# Nanobody design against a Streptomyces TetR family regulator

The target is a TetR family transcriptional regulator C-terminal domain-containing protein from Streptomyces.

Target sequence: MHTVMEKMDEEWKRIFTSLIEEGMARDEFHCADARAATWRITLFLDGLAVQMIARRGVPKKKKKEAAAWMREHAAAELGIDVESLGSRR

Starting nanobody (VHH), numbered sequentially: QVQLQESGGGLVQPGGSLRLSCAASGSFFFFLLMGWYRQAPGKQRELVAAIHILGLTKYADSVKGRFTISRDNAKNTVYLQMNSLKPEDTAVYYCTAEEPGGSPHYWGQGTQVTVSS

All structures here are predicted, and all changes in binding are computed from them rather than measured.

## CDR2 at target Met70 and CDR3 at target Asp9

The first candidate, L54R/T96R, is expected to reduce affinity, so the starting design remains the reference, the best design so far. Leu54 in CDR2 lies against target Met70, Arg71 and Ala74, while Thr96 in CDR3 only grazes target Trp12. The mutant cannot be placed reliably on the target. Positive charge may suit neither spot, particularly beside target Arg71, but either mutation could be responsible.

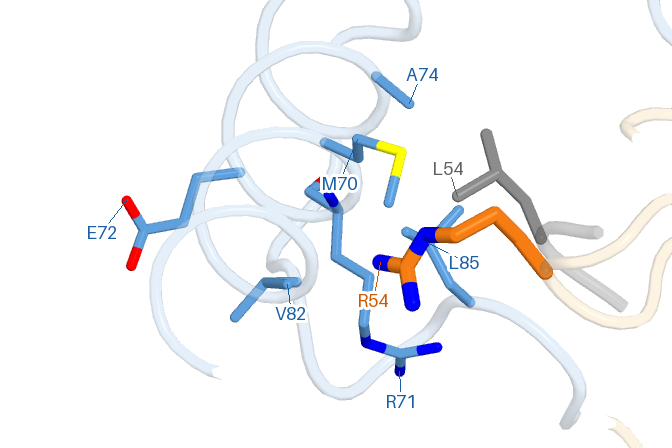
L54R laid onto the reference pose, with the old side chain in gray, the new one in orange and target residues, including Met70, Arg71 and Ala74, in blue. Each close-up shows one of several predicted models, with close polar atoms joined by dashes; some don't hold up in repeat predictions, and the text doesn't count them.

E98I leaves predicted affinity about the same and is not kept. Glu98 in CDR3 rests on target Trp12, close to the like charge of target Asp9. Isoleucine preserves the ring contact and removes that charge, but binder His105 stops packing against target Asp9. The gain and loss may cancel.

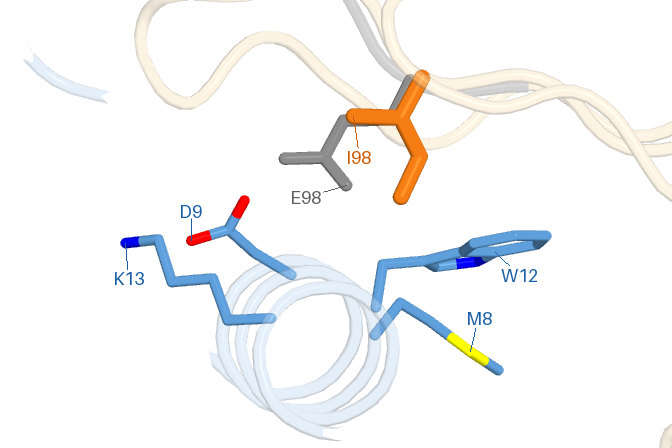
E98I beside target Asp9 and Trp12.

F30R/L54D is predicted to destabilize the complex, and the reference stands. Phe30 in CDR1 contacts target Ala49 and Met70, sharing the methionine with binder Leu54. Both hydrophobic side chains become charged, and no dependable binding mode emerges. The cost of stripping water from charges at a largely nonpolar surface is a plausible cause.

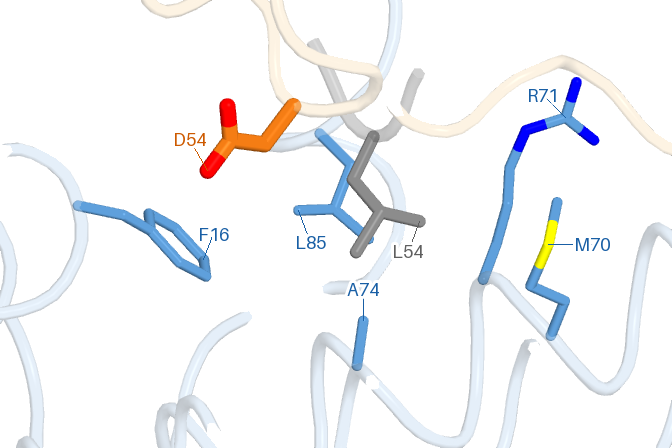
L54D near target Phe16, Met70, Arg71 and Ala74.

## Around target Trp12, Leu19 and Asp46

Predicted affinity is higher with L33M/T57A, which becomes the reference. Met33 in CDR1 sits against target Trp12 as leucine did, and Ala57 in CDR2, like threonine, only brushes target Leu19. Elsewhere, binder Ile53 gains contact with target Met70, while binder Phe29 loses target Ala49. Flexible methionine may fit the tryptophan better, but the contacts do not clearly explain the gain or assign it to one mutation.

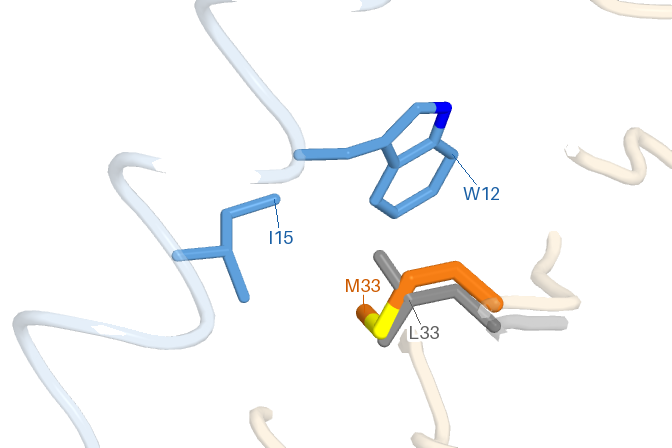
L33M with target Trp12 and Ile15.

A57I/G101E has essentially no effect on predicted affinity and is set aside. Binder Ile57 stays peripheral, just reaching target Leu19 and Arg89. In CDR3, Glu101 keeps the backbone hydrogen bond that glycine makes to target Asp46, although it brings a like charge close. A bond made through the backbone may explain why this side-chain change is tolerated.

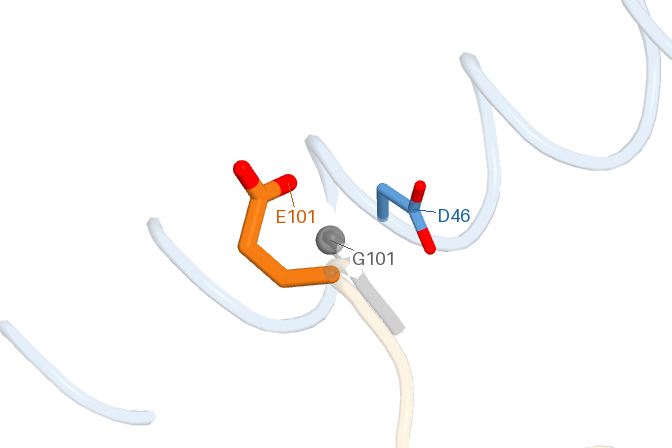
G101E next to target Asp46.

With M33V/H105T, predicted affinity is far lower, and the reference is unchanged. Binder Met33 and CDR3 His105 both contact target Trp12. The histidine also touches target Met8 and hydrogen-bonds to target Trp12 and the backbone of target Asp9. The mutant has no reliable placement. Two shorter, β-branched side chains may leave the tryptophan poorly covered, although their separate effects are unresolved.

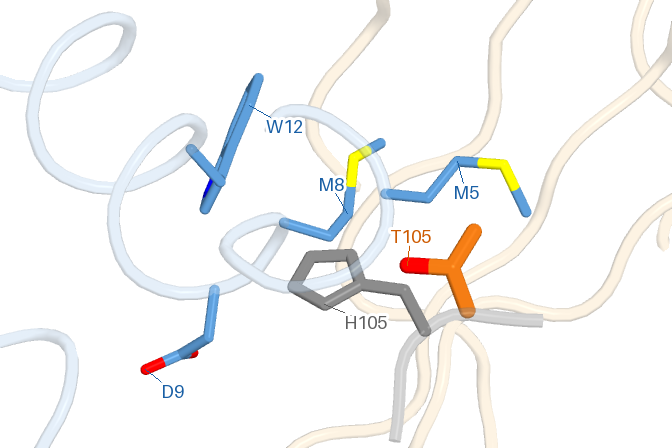
H105T among target Met5, Met8, Asp9 and Trp12.

A50W/H105I is expected to reduce affinity sharply and is dropped. Ala50 in CDR2 already touches target Trp12, so a bulky indole may not fit there. Isoleucine at binder position 105 also cannot make the side-chain hydrogen bonds available to histidine. Both explanations are inferences, because the mutant's position on the target is uncertain.

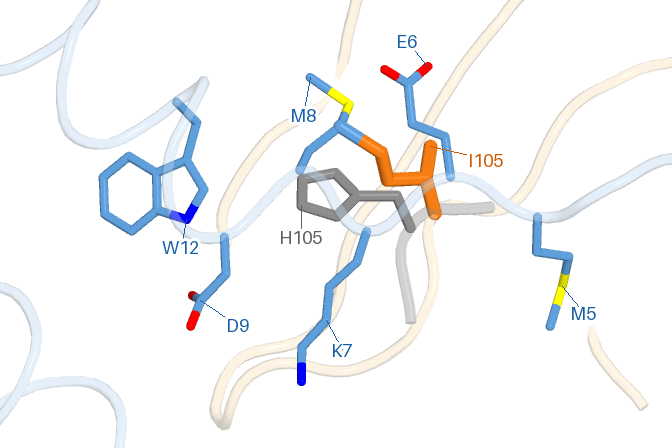
H105I with the target segment from Met5 to Asp9, and Trp12.

E98Q/H105T is predicted to stabilize the complex and becomes the reference. Binder Gln98 stays on target Trp12 and replaces the like-charge pairing with a hydrogen bond to target Asp9. Binder Thr105 retains packing and a hydrogen bond with target Trp12, though not histidine's contacts with target Met8 and Asp9. Binder Met33 also reaches target Ile15. H105T is thus acceptable in this setting, which suggests that the M33V/H105T loss stems from valine, or that threonine needs Gln98 alongside it.

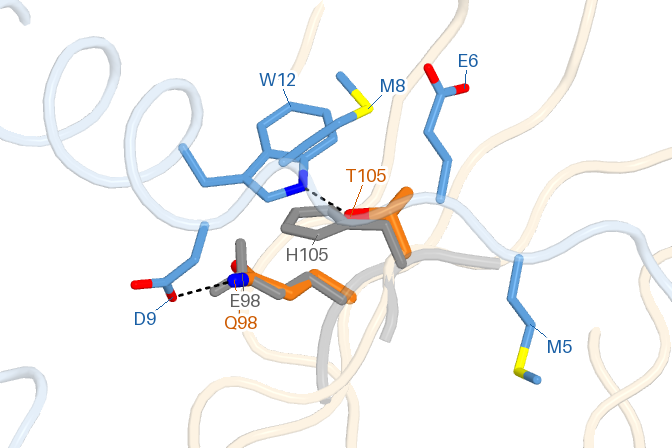
E98Q and H105T around target Met8, Asp9 and Trp12.

## Target Leu19, Ile53 and Asp9

L56F/T96F lowers predicted affinity and is not carried forward. Leu56 in CDR2 contacts target Leu19, Phe29 and Arg88. Phenylalanine keeps the first two and adds target Phe16, Leu78 and Leu85, while binder Phe96 finds no consistent partner. The nanobody shifts, breaking the hydrogen bond from framework Tyr37 to target Glu11 and separating binder Met33 and Lys58 from target Ile15 and Leu19, respectively. The added bulk appears to gain local packing at the expense of the wider fit.

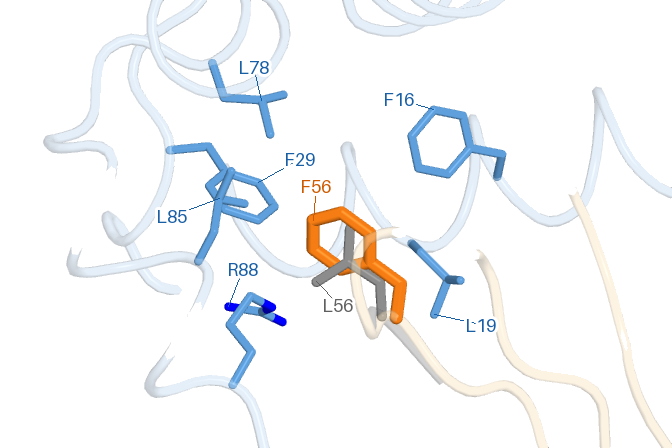
L56F amid target Phe16, Leu19, Phe29, Leu78 and Leu85.

F28Y is predicted to destabilize the complex severely, so the reference holds. Phe28 in CDR1 leans on target Ile53, whereas the tyrosine mutant yields no trustworthy arrangement. The only addition is a hydroxyl, which may be crowded or lack a polar partner, but the known contact does not explain so large a loss.

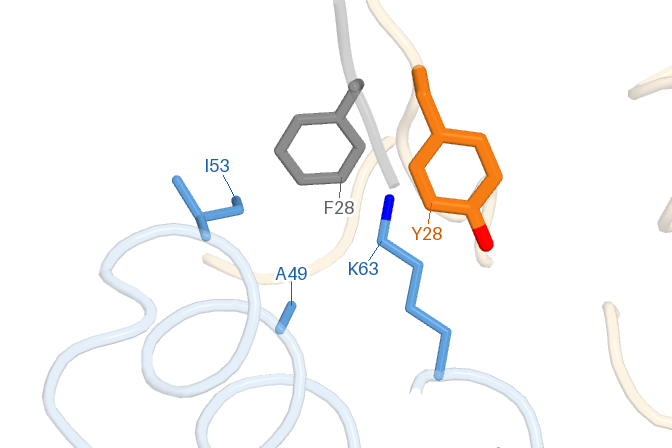
F28Y laid onto the reference pose, near target Ala49, Ile53 and Lys63.

Predicted affinity is much lower for M33L/Q98R, which is discarded. Binder Arg98 turns the hydrogen bond with target Asp9 into a salt bridge, and both mutated residues still touch target Trp12, but binder Leu33 does not reach target Ile15. Binder Phe30 trades target Ala49 for Met70, and binder Leu54 gains target Leu85. Meanwhile, binder Tyr37 loses its bond to target Glu11, and binder Pro100 leaves target Asp46. The salt bridge apparently cannot offset these scattered losses.

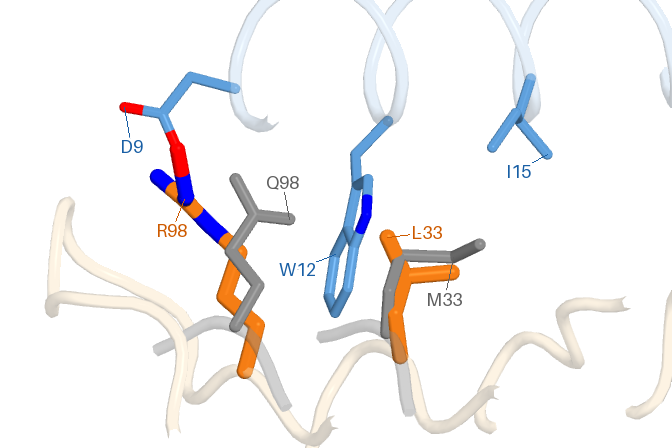
M33L and Q98R with target Asp9, Trp12 and Ile15.

## CDR1 along the target's Leu45 to Ile53 helix

F29A is expected to enhance affinity and becomes the reference. The binder's Phe29 contacts target Met52 and Lys63, while alanine has no persistent partner in this model. In CDR3, Pro104 gains contact with target Glu6. Removing the ring may relieve crowding and let the nanobody settle better. A side chain that touches the target is not necessarily helping.

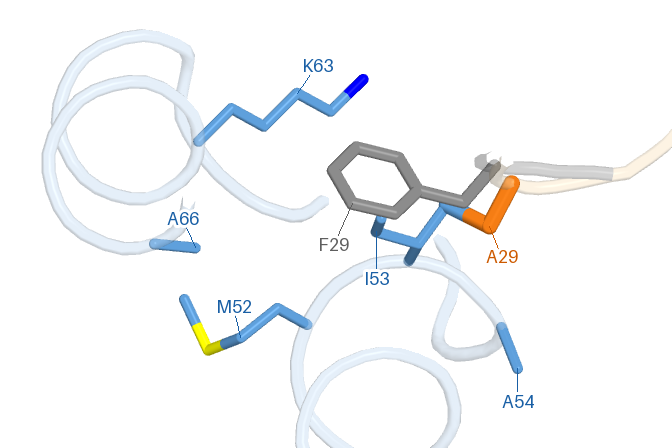
F29A near target Met52, Ile53 and Lys63.

F30H/G55D/Y106V gives lower predicted affinity and is not adopted. Binder His30 loses phenylalanine's contact with target Ala49, and Val106 in CDR3 loses tyrosine's contacts with target Thr3 and Met5. Asp55 in CDR2 meets target Arg88 more fully than glycine does. The framework also gives up the Leu4 backbone bond to target Thr3, Tyr37 packing with target Trp12, and the Arg45 salt bridge to target Glu6. These losses probably outweigh the gain, though no mutation is isolated.

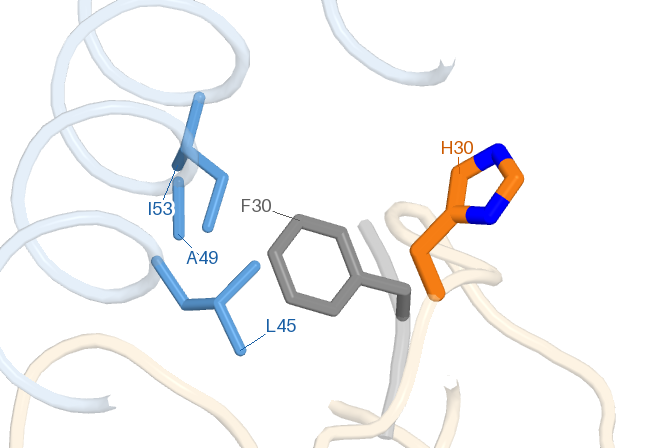
F30H with target Leu45, Ala49 and Ile53.

On its own, F28L leaves predicted affinity roughly unchanged and is not retained. In the current reference, binder Phe28 only skims target Ile53. Leucine packs more closely there, but the backbone bond from binder Leu4 to target Thr3 disappears. The position seems not to require an aromatic ring.

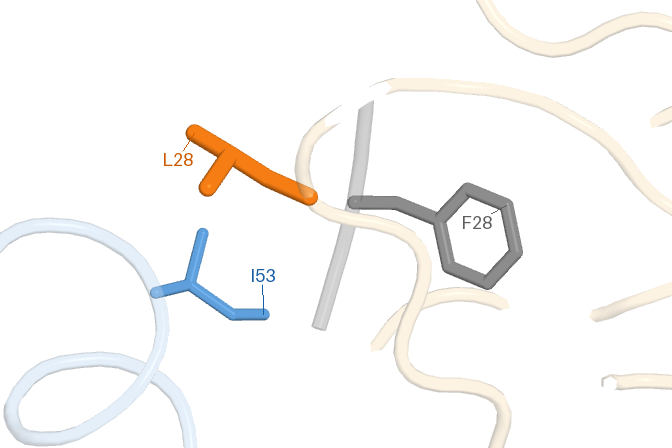
F28L beside target Ile53.

F28L/L32T/L54I is predicted to stabilize the complex, making it the new reference. Binder Leu28 contacts target Ile53 and Arg56, and Thr32 in CDR1 preserves leucine's contact with target Leu45. Binder Ile54 keeps target Ala74 and exchanges target Arg71 for Phe16, a natural partner for a nonpolar side chain. Binder Gln98 recovers its bond to target Asp9, absent from the preceding reference's model, while binder Thr96 and Pro104 lose target Trp12 and Glu6, respectively. Since F28L alone is neutral, the gain probably involves L32T, L54I or the combination.

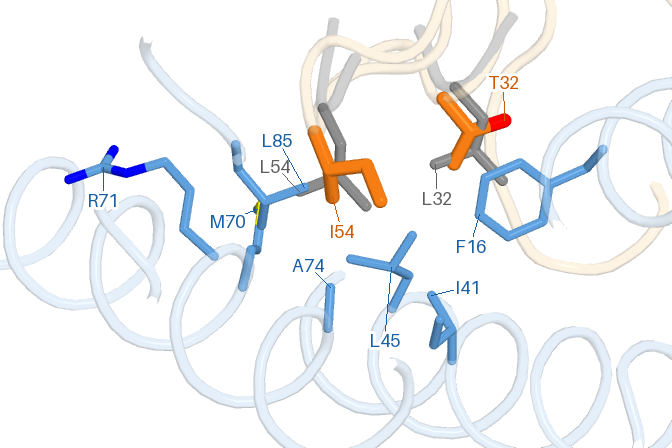
L32T and L54I with target Phe16, Leu45, Arg71 and Ala74.

## CDR2 at target Leu19 and the C-terminal tail

L56W is expected to reduce affinity greatly, and the reference stays. Binder Leu56 rests against target Leu19 and Phe29. Tryptophan adds target Phe16, Ile20, Leu78, Leu85 and Arg88, and hydrogen-bonds to the target backbone at Leu85 and Gly86. The nanobody moves, forming further contacts with target Arg71, Arg88 and Arg89. However, binder Arg45 and Thr105 lose their bonds to target Glu6, and binder Lys58 loses its bond to target Ser18. As in the candidate carrying L56F, a large ring seems to pull the binder out of register.

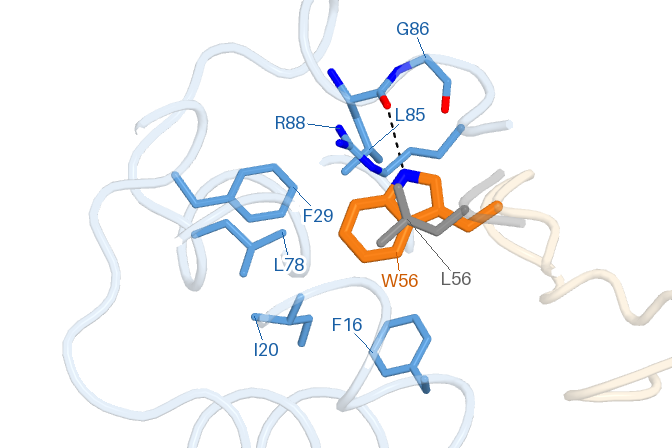
L56W among target Phe16, Ile20, Phe29, Leu78, Leu85 and Arg88.

For A57W/G102N, predicted affinity is lower, so neither mutation is kept. Binder Trp57 trades alanine's marginal contact with target Leu19 for packing against target Arg88 and Arg89. Asn102 in CDR3 remains at the edge, as glycine was, near target Asp9 and now Lys13. Binder Leu56 loses target Leu19, and binder Lys58 loses its bond to target Ser18. Reaching toward the tail may draw CDR2 off that helix.

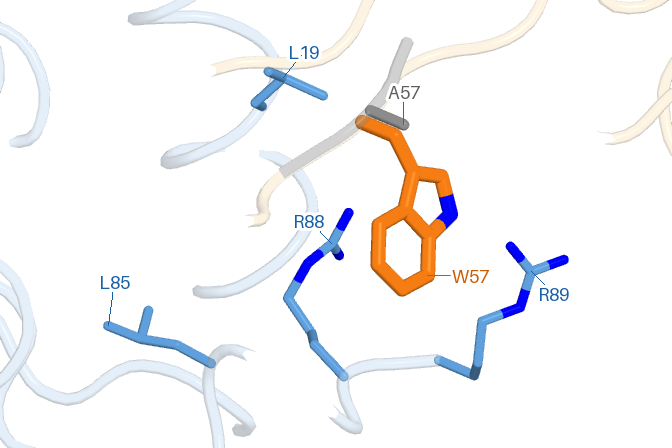
A57W near target Leu19, Leu85, Arg88 and Arg89.

## The interface as a whole

The best design carries F28L/F29A/L32T/L33M/L54I/T57A/E98Q/H105T. Its predicted affinity is far higher than the starting design's, and its interface is modelled with confidence.

Final sequence: QVQLQESGGGLVQPGGSLRLSCAASGSLAFFTMMGWYRQAPGKQRELVAAIHIIGLAKYADSVKGRFTISRDNAKNTVYLQMNSLKPEDTAVYYCTAQEPGGSPTYWGQGTQVTVSS

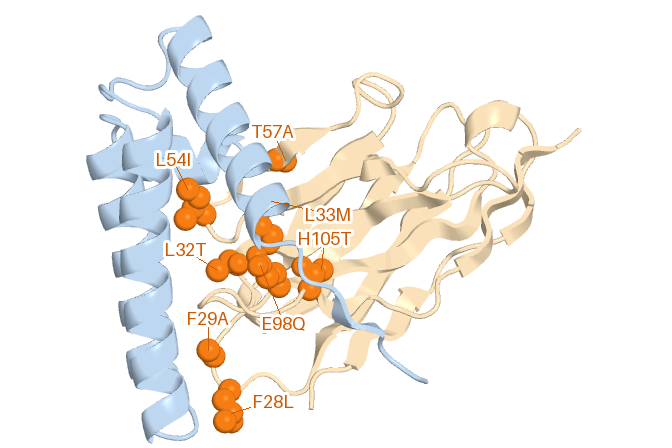
The final complex, with the target in pale blue, the binder in pale orange and side chains that differ from the start as orange spheres.

The predictions favor close packing around target Trp12 by binder Met33, Tyr37, Gln98 and Thr105, with neutral Gln98 hydrogen-bonding to target Asp9. They also favor nonpolar side chains at binder positions 30 and 54: Phe30 covers target Leu45, Leu48, Ala49, Met52 and Met70, and Ile54 meets target Phe16 and Ala74. Leucine suits binder positions 28 and 56. Small alanine suits position 29, where it touches target Ala49 and Ile53 in the final model.

The polar links worth preserving join binder Tyr37 to target Glu11, binder Arg45 to target Glu6, binder Lys58 to target Ser18 and Glu22, and the binder Gly101 backbone to target Asp46.

Single mutations argue against binder Tyr28 and Trp56. Combined mutations cast doubt on charges at binder positions 30 and 54, on Val33 and Arg98, on bulky residues at 50, 57 and 96, and on giving up Phe30 and Tyr106. Overall, the predictions favor side chains that fit the existing binding mode over larger ones that add contacts while displacing it.